User: The target is an IclR helix-turn-helix domain protein: MDDEIDPALIAILAQLWRAAQETPGRAWSLAKLSKQSGVPMSSLRRHLTALSDAALLDPANSGNADESRENAANTPTAALSEAGRELCAQLFAQAPPEIDQS

The starting antibody Fv is: VH: EVQLQESGPSLVKPSQTLSLTCSVTGDSITDDAWSWIRKFPGNKLEYMGYINELGKAYYHPSLKSRISITRDTSKNQHYLQLSSVTTEDTATYYCANYNGDYWGEGTLVTVSA VL: DIVLTQSPATLSVTPGDSVSLSCRASQSVGSYLHWYQQKSHESPRLLIKYASMSLSGIPSRFSGSGSGTDFTLSINSVETEDFGMYFCQQTKQRISTFGGGTKLEIK

Predicted starting complex, target first:
């Protein structure tokens, strides 16, 4: 019945998508992503590596997955790439009506 | 450990403004989004709205004209104001983080003449 | 608004029974469906996130399944502490909605 998508992956994508919609231009730390998704850090890093390998993460914000890159970010962060945002828009496509109090 | 606690008056007269405070300990309110939910007599839950990490608030359409959710980051508190209350606003009011991992104990607010 | 319809409204069982609680959405919510328990005089407690994600500190007898519009919370071998209200919540929309609840009570 639930044999296609790991719920941890869905939880992670949901938070990356929320970050893109709620805090555009501000990538979330891996610690925040772990807390918000409820996915432990080790599982989070594994999924982020797979997403990065699939080009679904912004290369500048793909986590601290590789020590050999002169790590310019002191705090590892992750954010969706354009392809990642397109995937999430399809995956979560029935967006609710905009409810804006601004 | 993250803990939330609602505070405010338990009795409000019709046409007045209901004002509640949610005090958060164990986390900074700038690191999450924060919701207000109420439970009516009869066990019906209504999601009232939330304030996100940047301080932008979003509200249930039926409440949009009378609700305000704000925060004070220096006090680590967020607030609910609901204006022009009627007896139909009698409910137990909860604050929670956006994802529902942490809830306050709830506070019963009765609107009565 | 996405309407969540929970059934049955009341479920009377003996401790040790296994039960399933249904939540149906009026339109697809994907996997943005979460389950809560609320006992008398307590706050809601999150049991399952994203239809089927297990949570630390929640007994393994609770499990969730489904996607889209049809969701199930399963409780294997109900214990006396499990009696109370169960709610589903969809978060596909920015302003979410809750189901009307299922009361789990002792037979």
């Amino acid at each position: 019945m639930d044999d296609e998508i790991d719920p941890a992956l869905i939880a992670i994508l949901a938070q990356l998508w929320r970050a893109a919609q709620e805090t555009p231009g501000r990538a979330w730390s891996l610690a925040k992503l772990s807390k918000q998704s409820g996915v432990p850090m080790s599982s989070l890093r594994r999924h982020l590596t797979a997403l990065s390998d699939a080009a679904l993460l912004d290369p500048a914000n793909s986590g601290n997955a590789d020590e050999s890159r002169e790590n310019a970010a002191n705090t590892p962060t992750a954010a969706l790439s354009e392809a990642g945002r397109e995937l999430c828009a399809q995956l979560f496509a029935q967006a609710p009506p905009e409810i804006d109090q601004s | 450990e993250v803990q939330l606690q609602e505070s405010g008056p338990s009795l409000v007269k019709p046409s007045q403004t209901l004002s509640l405070t949610c005090s958060v300990t164990g986390d900074s309110i700038t690191d999450d989004a924060w919701s207000w939910i109420r439970k009516f007599p009869g066990n019906k839950l209504e999601y009232m709205g939330y304030i996100n990490e940047l301080g932008k608030a979003y509200y249930h359409p039926s409440l949009k004209s009378r609700i305000s959710i704000t925060r004070d980051t220096s006090k680590n508190q967020h607030y609910l104001q609901l204006s022009s209350v009627t007896t139909e606003d009698t409910a137990t009011y909860y604050c929670a983080n956006y994802n529902g991992d942490y809830w306050g104990e709830g506070t019963l607010v009765t609107v009565s003449a | 608004d996405i309407v969540l319809t929970q059934s049955p409204a009341t479920l009377s069982v003996t401790p040790g029974d296994s039960v399933s609680l249904s939540c149906r959405a009026s339109q697809s919510v994907g996997s943005y469906l979460h389950w809560y328990q609320q006992k008398s005089h307590e706050s809601p407690r999150l049991l399952i996130k994203y239809a089927s994600m297990s949570l630390s500190g929640i007994p393994s007898r609770f499990s969730g399944s489904g996607s889209g519009t049809d969701f199930t919370l399963s409780i294997n071998s109900v214990e006396t502490e499990d009696f109370g209200m169960y709610f589903c919540q969809q978060t596909k929309q920015r302003i979410s909605t809750f189901g009307g609840g299922t009361k789990l009570e002792i037979k």

Where do they meet?

Model: Structures and binding effects here are computed, so experiments might disagree. Numbering is sequential along each chain; HC and LC mark the antibody's heavy and light chains, and unprefixed residues are the target's.

The site is mostly helical. The heavy chain faces a polar patch around Arg18, Glu22, Lys32, Lys35 and Gln36. The light chain covers a more hydrophobic surface including Pro7, Ile10, Ala11, Ala14 and Phe92.

User: With that as the parent, what does HC N52D + HC Y58F do?

Model: Predicted affinity decreases sharply. HC Asn52 hydrogen-bonds to Glu22, which HC Tyr58 grazes. The mutant has no reliable pose, but an aspartate might repel that glutamate.

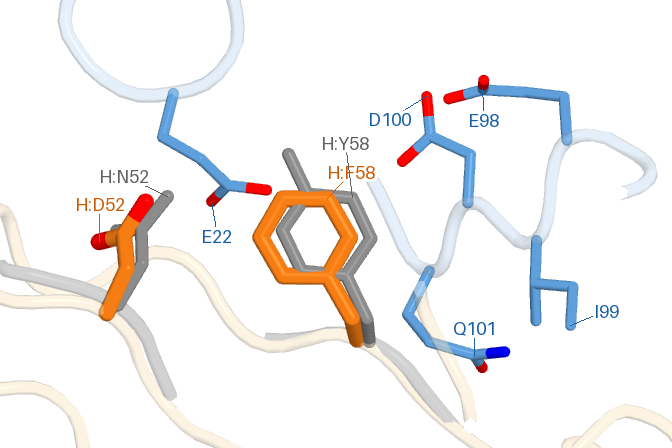
HC N52D + HC Y58F on the parent's pose near Glu22, with old side chains gray, new ones orange and target residues blue. These views use one predicted model apiece and draw its polar contacts as dashes; the description keeps to bonds found in a majority of the models.

User: What about HC Y98H + LC Y32R?

Model: It is predicted to bind far worse. HC Tyr98 rests against Arg18, and LC Tyr32 against Ala14 and Phe92. The new contacts are uncertain; either shrinking the first ring or putting charge on a nonpolar surface could be costly.

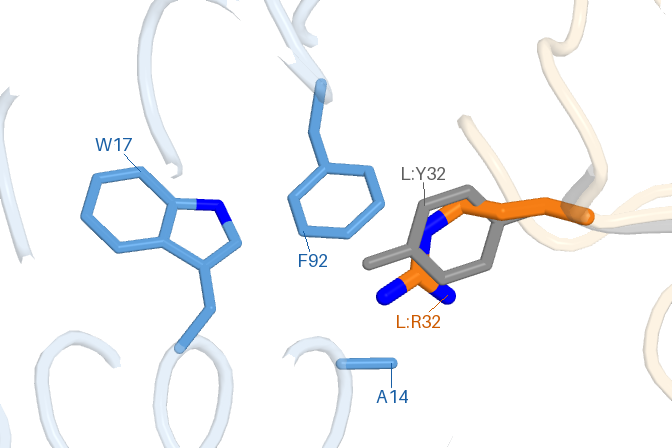
LC Y32R on the parent's pose, with Ala14, Trp17 and Phe92.

User: And HC K56R + LC Y32D?

Model: This mutant is far inferior by the score, and cannot be placed confidently. HC Lys56 has no stable contact to lose, so suspicion falls on LC Asp32, a poor match for hydrophobic Ala14 and Phe92, though its effect is not isolated.

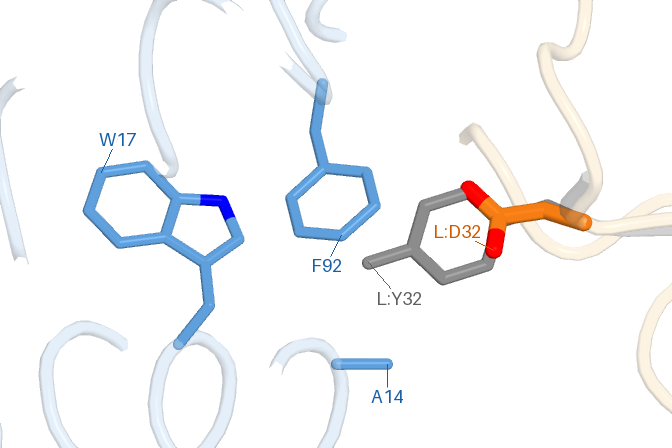
LC Y32D on the parent's pose, with Ala14, Trp17 and Phe92.

User: How does HC N52R + HC Y98H fare?

Model: It is predicted to bind much more weakly. Arginine could in principle pair with Glu22, but may be too long to replace HC Asn52, while histidine may cover Arg18 less well. No dependable pose separates these possibilities.

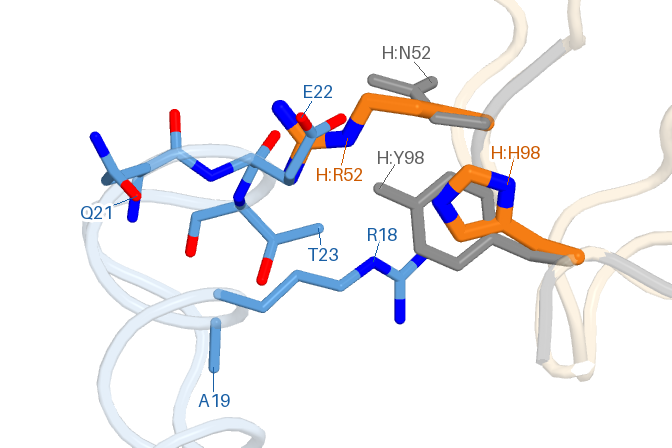
HC N52R + HC Y98H on the parent's pose, near Arg18 and Glu22.

User: What happens with HC E53D + LC Y32L?

Model: Predicted affinity increases, and this mutant becomes the parent. HC Asp53 keeps the salt bridges to Arg18 and Lys32 and shifts its packing from Lys32 to Thr23, though it lies near like-charged Glu22. HC Asp32 gains a bridge to Arg18. LC Leu32 gives up Ala14 but stays against Phe92, a natural partner for a nonpolar side chain. Either edit could supply the gain.

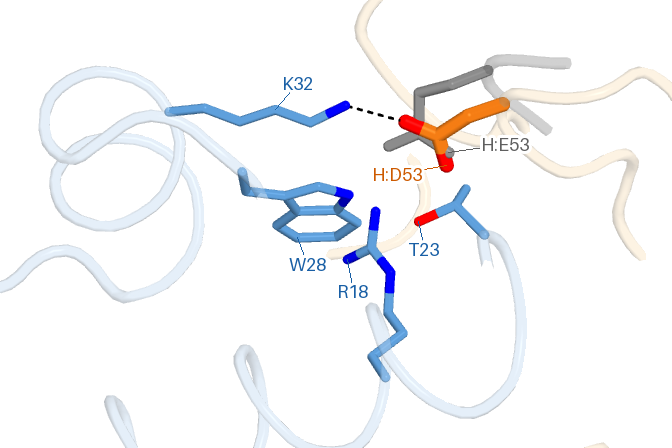
HC E53D with Arg18, Thr23, Trp28 and Lys32.

User: And HC D53E + LC Y50K?

Model: The pair is predicted to be very harmful. LC Tyr50 lies across Ile10, Ala11 and Ala14 and hydrogen-bonds to Gln15. A flexible, charged lysine probably replaces that ring poorly, but there is no trustworthy pose to show either edit's effect.

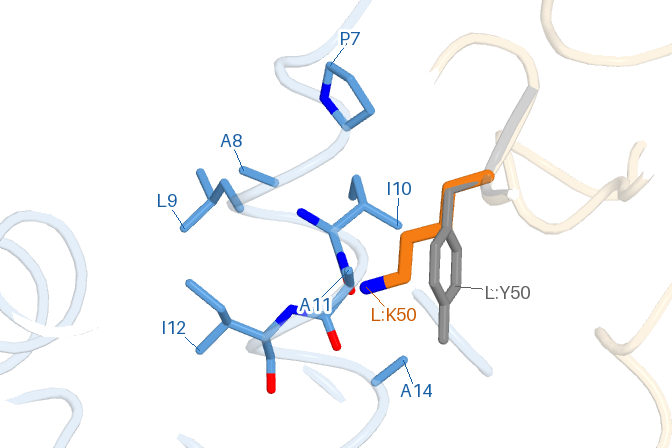
LC Y50K on the parent's pose, near Ile10, Ala11 and Ala14.

User: What about HC D32H + HC Y58V?

Model: It is predicted to bind much worse. HC Asp32 bridges to Arg18 and hydrogen-bonds to Gln36, whereas HC Tyr58 only brushes Glu22. Losing an acid beside a basic patch is a plausible cause, although the mutant's placement is unresolved.

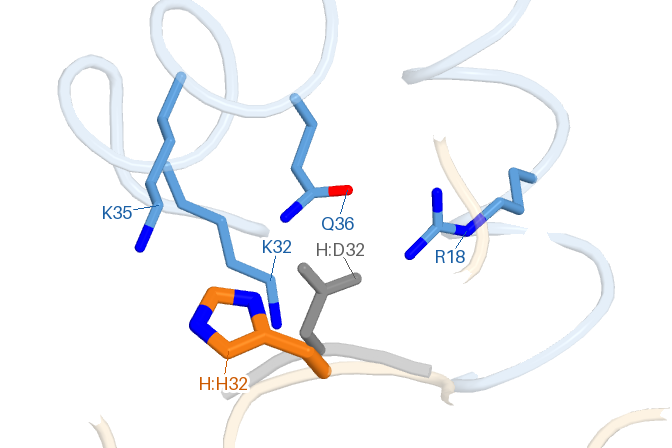
HC D32H on the parent's pose, with Arg18, Lys32, Lys35 and Gln36.

User: How does HC D53E + LC G30L fare?

Model: It is predicted to bind more tightly and becomes the parent. Where LC Gly30 has no lasting contact, leucine nestles against Leu91 and Phe92, plausibly burying more hydrophobic surface. The restored HC Glu53 keeps both salt bridges and leans on Lys32 again.

Elsewhere, HC Asp31 gains a backbone hydrogen bond to Lys32, HC Tyr58 settles against Glu22, and LC Ser31 meets Pro7. HC Asp32 loses its Arg18 bridge, and LC Tyr50 its packing with Ile10 and Ala14. Since HC D53E is tolerated here, LC Y50K looks the likelier cause of that earlier drop.

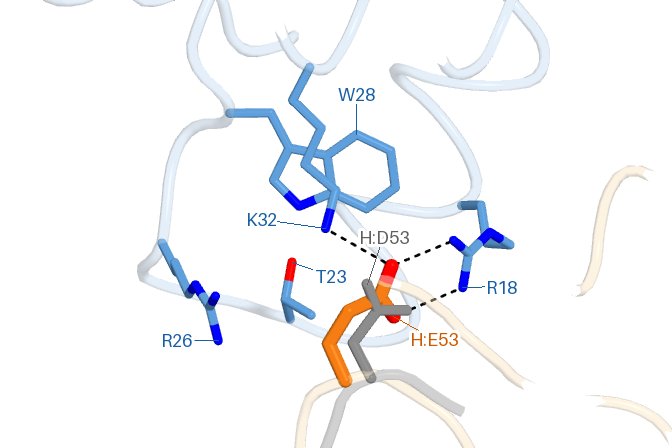
HC D53E with Arg18, Thr23, Arg26, Trp28 and Lys32.

User: What does HC D31R + LC K49R do?

Model: Predicted affinity decreases greatly, and the antibody sits differently. HC Arg31 loses the bond to Lys32, perhaps repelled by the basic patch. In the framework, LC Lys49 skims Lys35 through Gly38, but its replacement lies against Ala50.

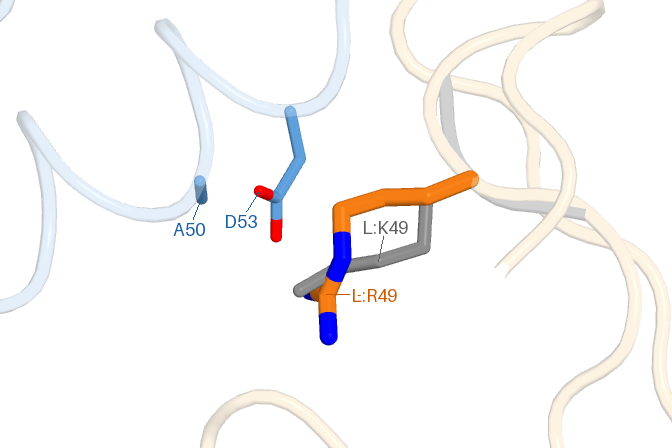
LC K49R near target Ala50 and Asp53, with the parent laid onto the new pose.

User: And LC L32D + LC Q93S?

Model: This is predicted to bind far more weakly. LC Leu32 contacts Ile10 and Phe92, while LC Gln93 hardly reaches Gln94. No firm pose emerges, but the result fits the other mutants with a charge at LC position 32, suggesting that this surface prefers an uncharged partner.

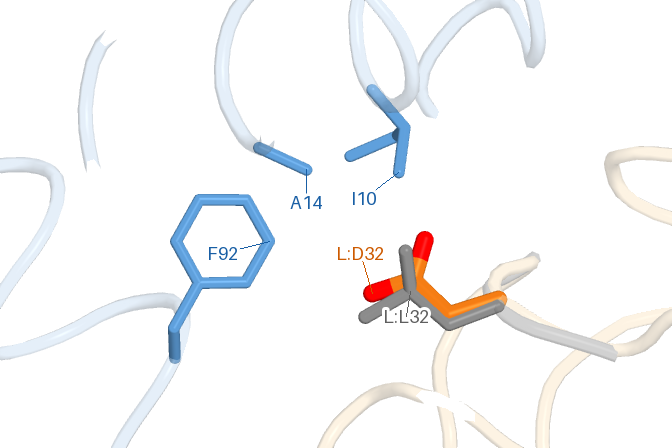
LC L32D on the parent's pose, with Ile10, Ala14 and Phe92.

User: What about HC A33K + LC K49Q?

Model: It is inferior by the score. Both positions make only glancing contacts before and after. LC Tyr50 picks up Ser37, but HC Glu53 loses its Arg18 bridge and HC Asp31 its Lys32 bond. A lysine beside Arg18 may unsettle that network.

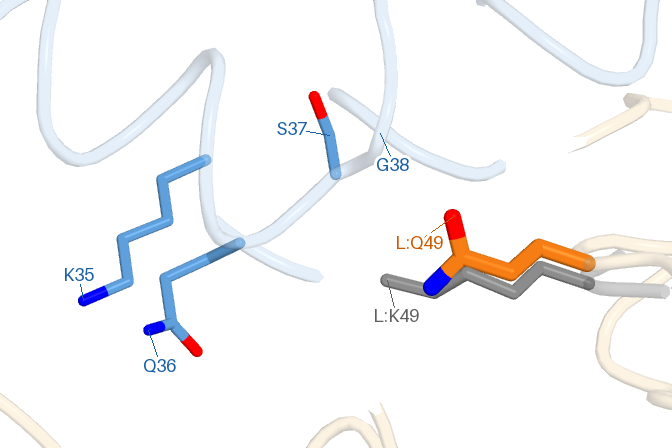
LC K49Q with Lys35, Gln36, Ser37 and Gly38.

User: What happens with HC E53D + HC L54R?

Model: It is predicted to bind worse. HC Asp53 bridges only to Lys32, and the HC Asp31 bond and LC Met53 contact with Gly38 disappear. HC Arg54 keeps leucine's contact with Thr23 but also presses against Arg26. Since an earlier parent accommodates HC Asp53, repulsion between the arginines seems the likelier explanation.

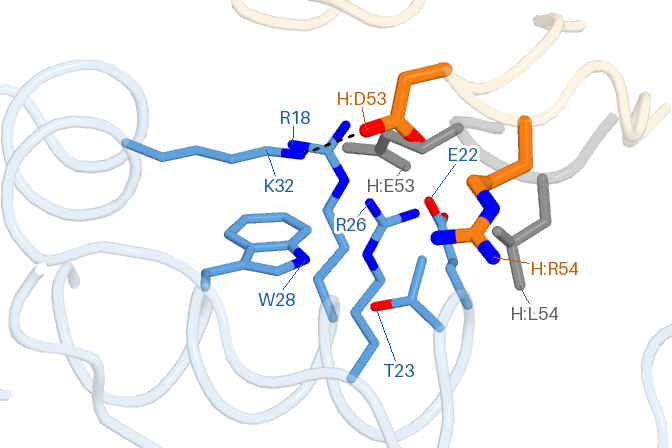
HC E53D + HC L54R near Arg18, Thr23, Arg26 and Lys32.

User: And HC Y58N + LC Q93R?

Model: Predicted affinity is about unchanged, and the parent stays. HC Asn58 only grazes Glu22, where tyrosine packs. LC Arg93 remains peripheral, brushing Phe92 and Ala93 as well as Gln94, and LC Lys92 gains a backbone hydrogen bond to Gln94. Small losses and gains may cancel.

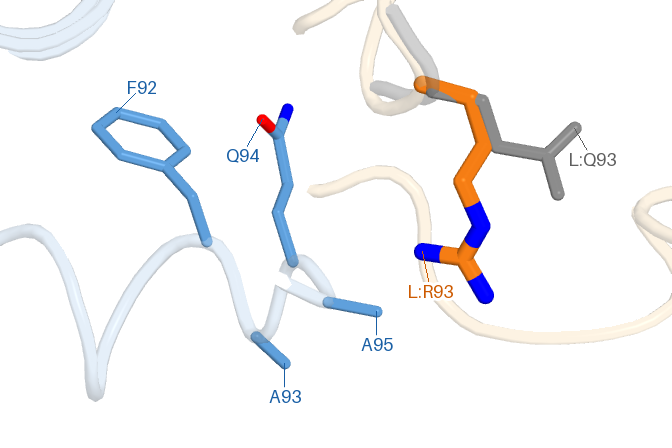
LC Q93R with target Phe92, Ala93, Gln94 and Ala95.

User: How about LC Q93P + LC R94K?

Model: The pair is predicted to be harmless, but offers no clear gain and is not kept. The salt bridge from LC Arg94 to Glu22 goes, with lysine merely skimming Gln94. In possible compensation, LC Pro93 meets Phe92 and makes a backbone hydrogen bond to Gln94. LC Ile2 and LC Gln27 also reach Gln94, and the latter bonds to Ala95's backbone.

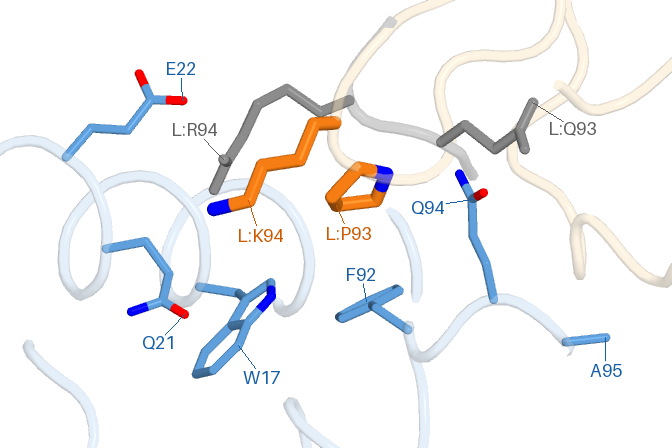
LC Q93P + LC R94K near Glu22, Phe92 and Gln94.

User: What does HC A33Q + LC K92V do?

Model: Predicted affinity decreases steeply. HC Gln33 hydrogen-bonds to Arg18, which alanine scarcely reaches, and HC Asp32 gains a bridge to Lys35. However, HC Glu53 loses its Arg18 bridge, HC Asp31 its Lys32 bond, and LC Met53 its Gly38 contact. LC Val92 also covers Phe92 less than lysine does. The new bonds apparently cannot repay these losses.

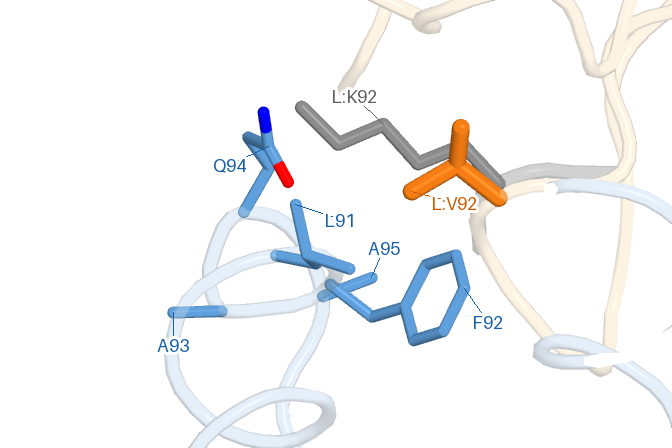
LC K92V with the target stretch from Leu91 to Ala95.

User: And HC A33F + HC Y50I?

Model: It is predicted to bind far worse. HC Phe33 fills in against Arg18 and Glu22, but HC Ile50 loses tyrosine's hydrogen bond and packing with Glu22. HC Tyr58's packing and HC Asp31's bond also go, although HC Asn52 bonds to Glu22 and LC Tyr50 meets Ser37. Crowding, the missing tyrosine or both may be responsible.

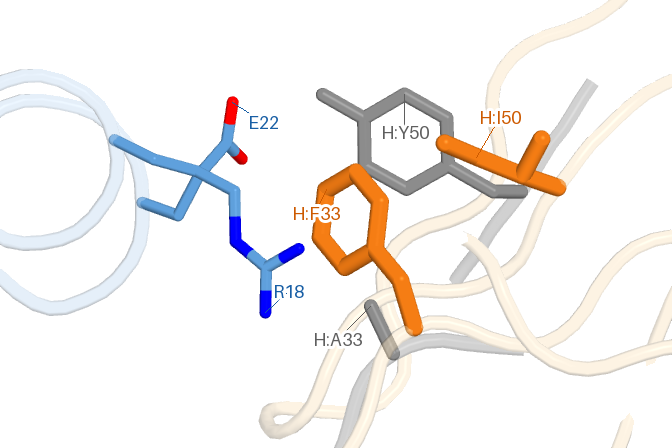
HC A33F + HC Y50I with Arg18 and Glu22.

User: Which design is best overall?

Model: The one carrying LC G30L + LC Y32L, with HC position 53 back at its original glutamate, is predicted to bind far better than the start: VH: EVQLQESGPSLVKPSQTLSLTCSVTGDSITDDAWSWIRKFPGNKLEYMGYINELGKAYYHPSLKSRISITRDTSKNQHYLQLSSVTTEDTATYYCANYNGDYWGEGTLVTVSA VL: DIVLTQSPATLSVTPGDSVSLSCRASQSVLSLLHWYQQKSHESPRLLIKYASMSLSGIPSRFSGSGSGTDFTLSINSVETEDFGMYFCQQTKQRISTFGGGTKLEIK

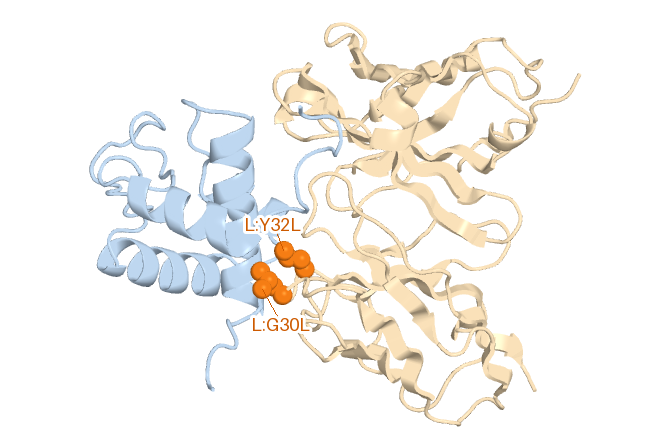
The whole final complex, with the target pale blue, the antibody pale orange and LC G30L + LC Y32L as orange spheres.

User: What does this target want from a binder?

Model: The predictions favor nonpolar side chains over Ile10, Leu91 and Phe92, supplied by LC Leu30 and LC Leu32. Alongside them, LC Tyr50 covers Ala11 and bonds to Gln15, and LC Met53 covers Pro7.

On the polar side, they favor acids facing basic residues: HC Glu53 at Arg18 and Lys32, and HC Asp27 at Lys35. HC Asp32 and HC Asn99 hydrogen-bond to Gln36, while HC Tyr98 and HC Tyr50 lie against Arg18 and Glu22 respectively. HC position 58 and LC positions 93 and 94 appear more adaptable.

Because the edits come in pairs, single-position lessons remain inferences. Still, the predictions favor keeping HC Ala33 small, retaining those central tyrosines, and avoiding charge at LC position 32 or HC position 52 and new positive charge near Arg18, Arg26 and Lys32.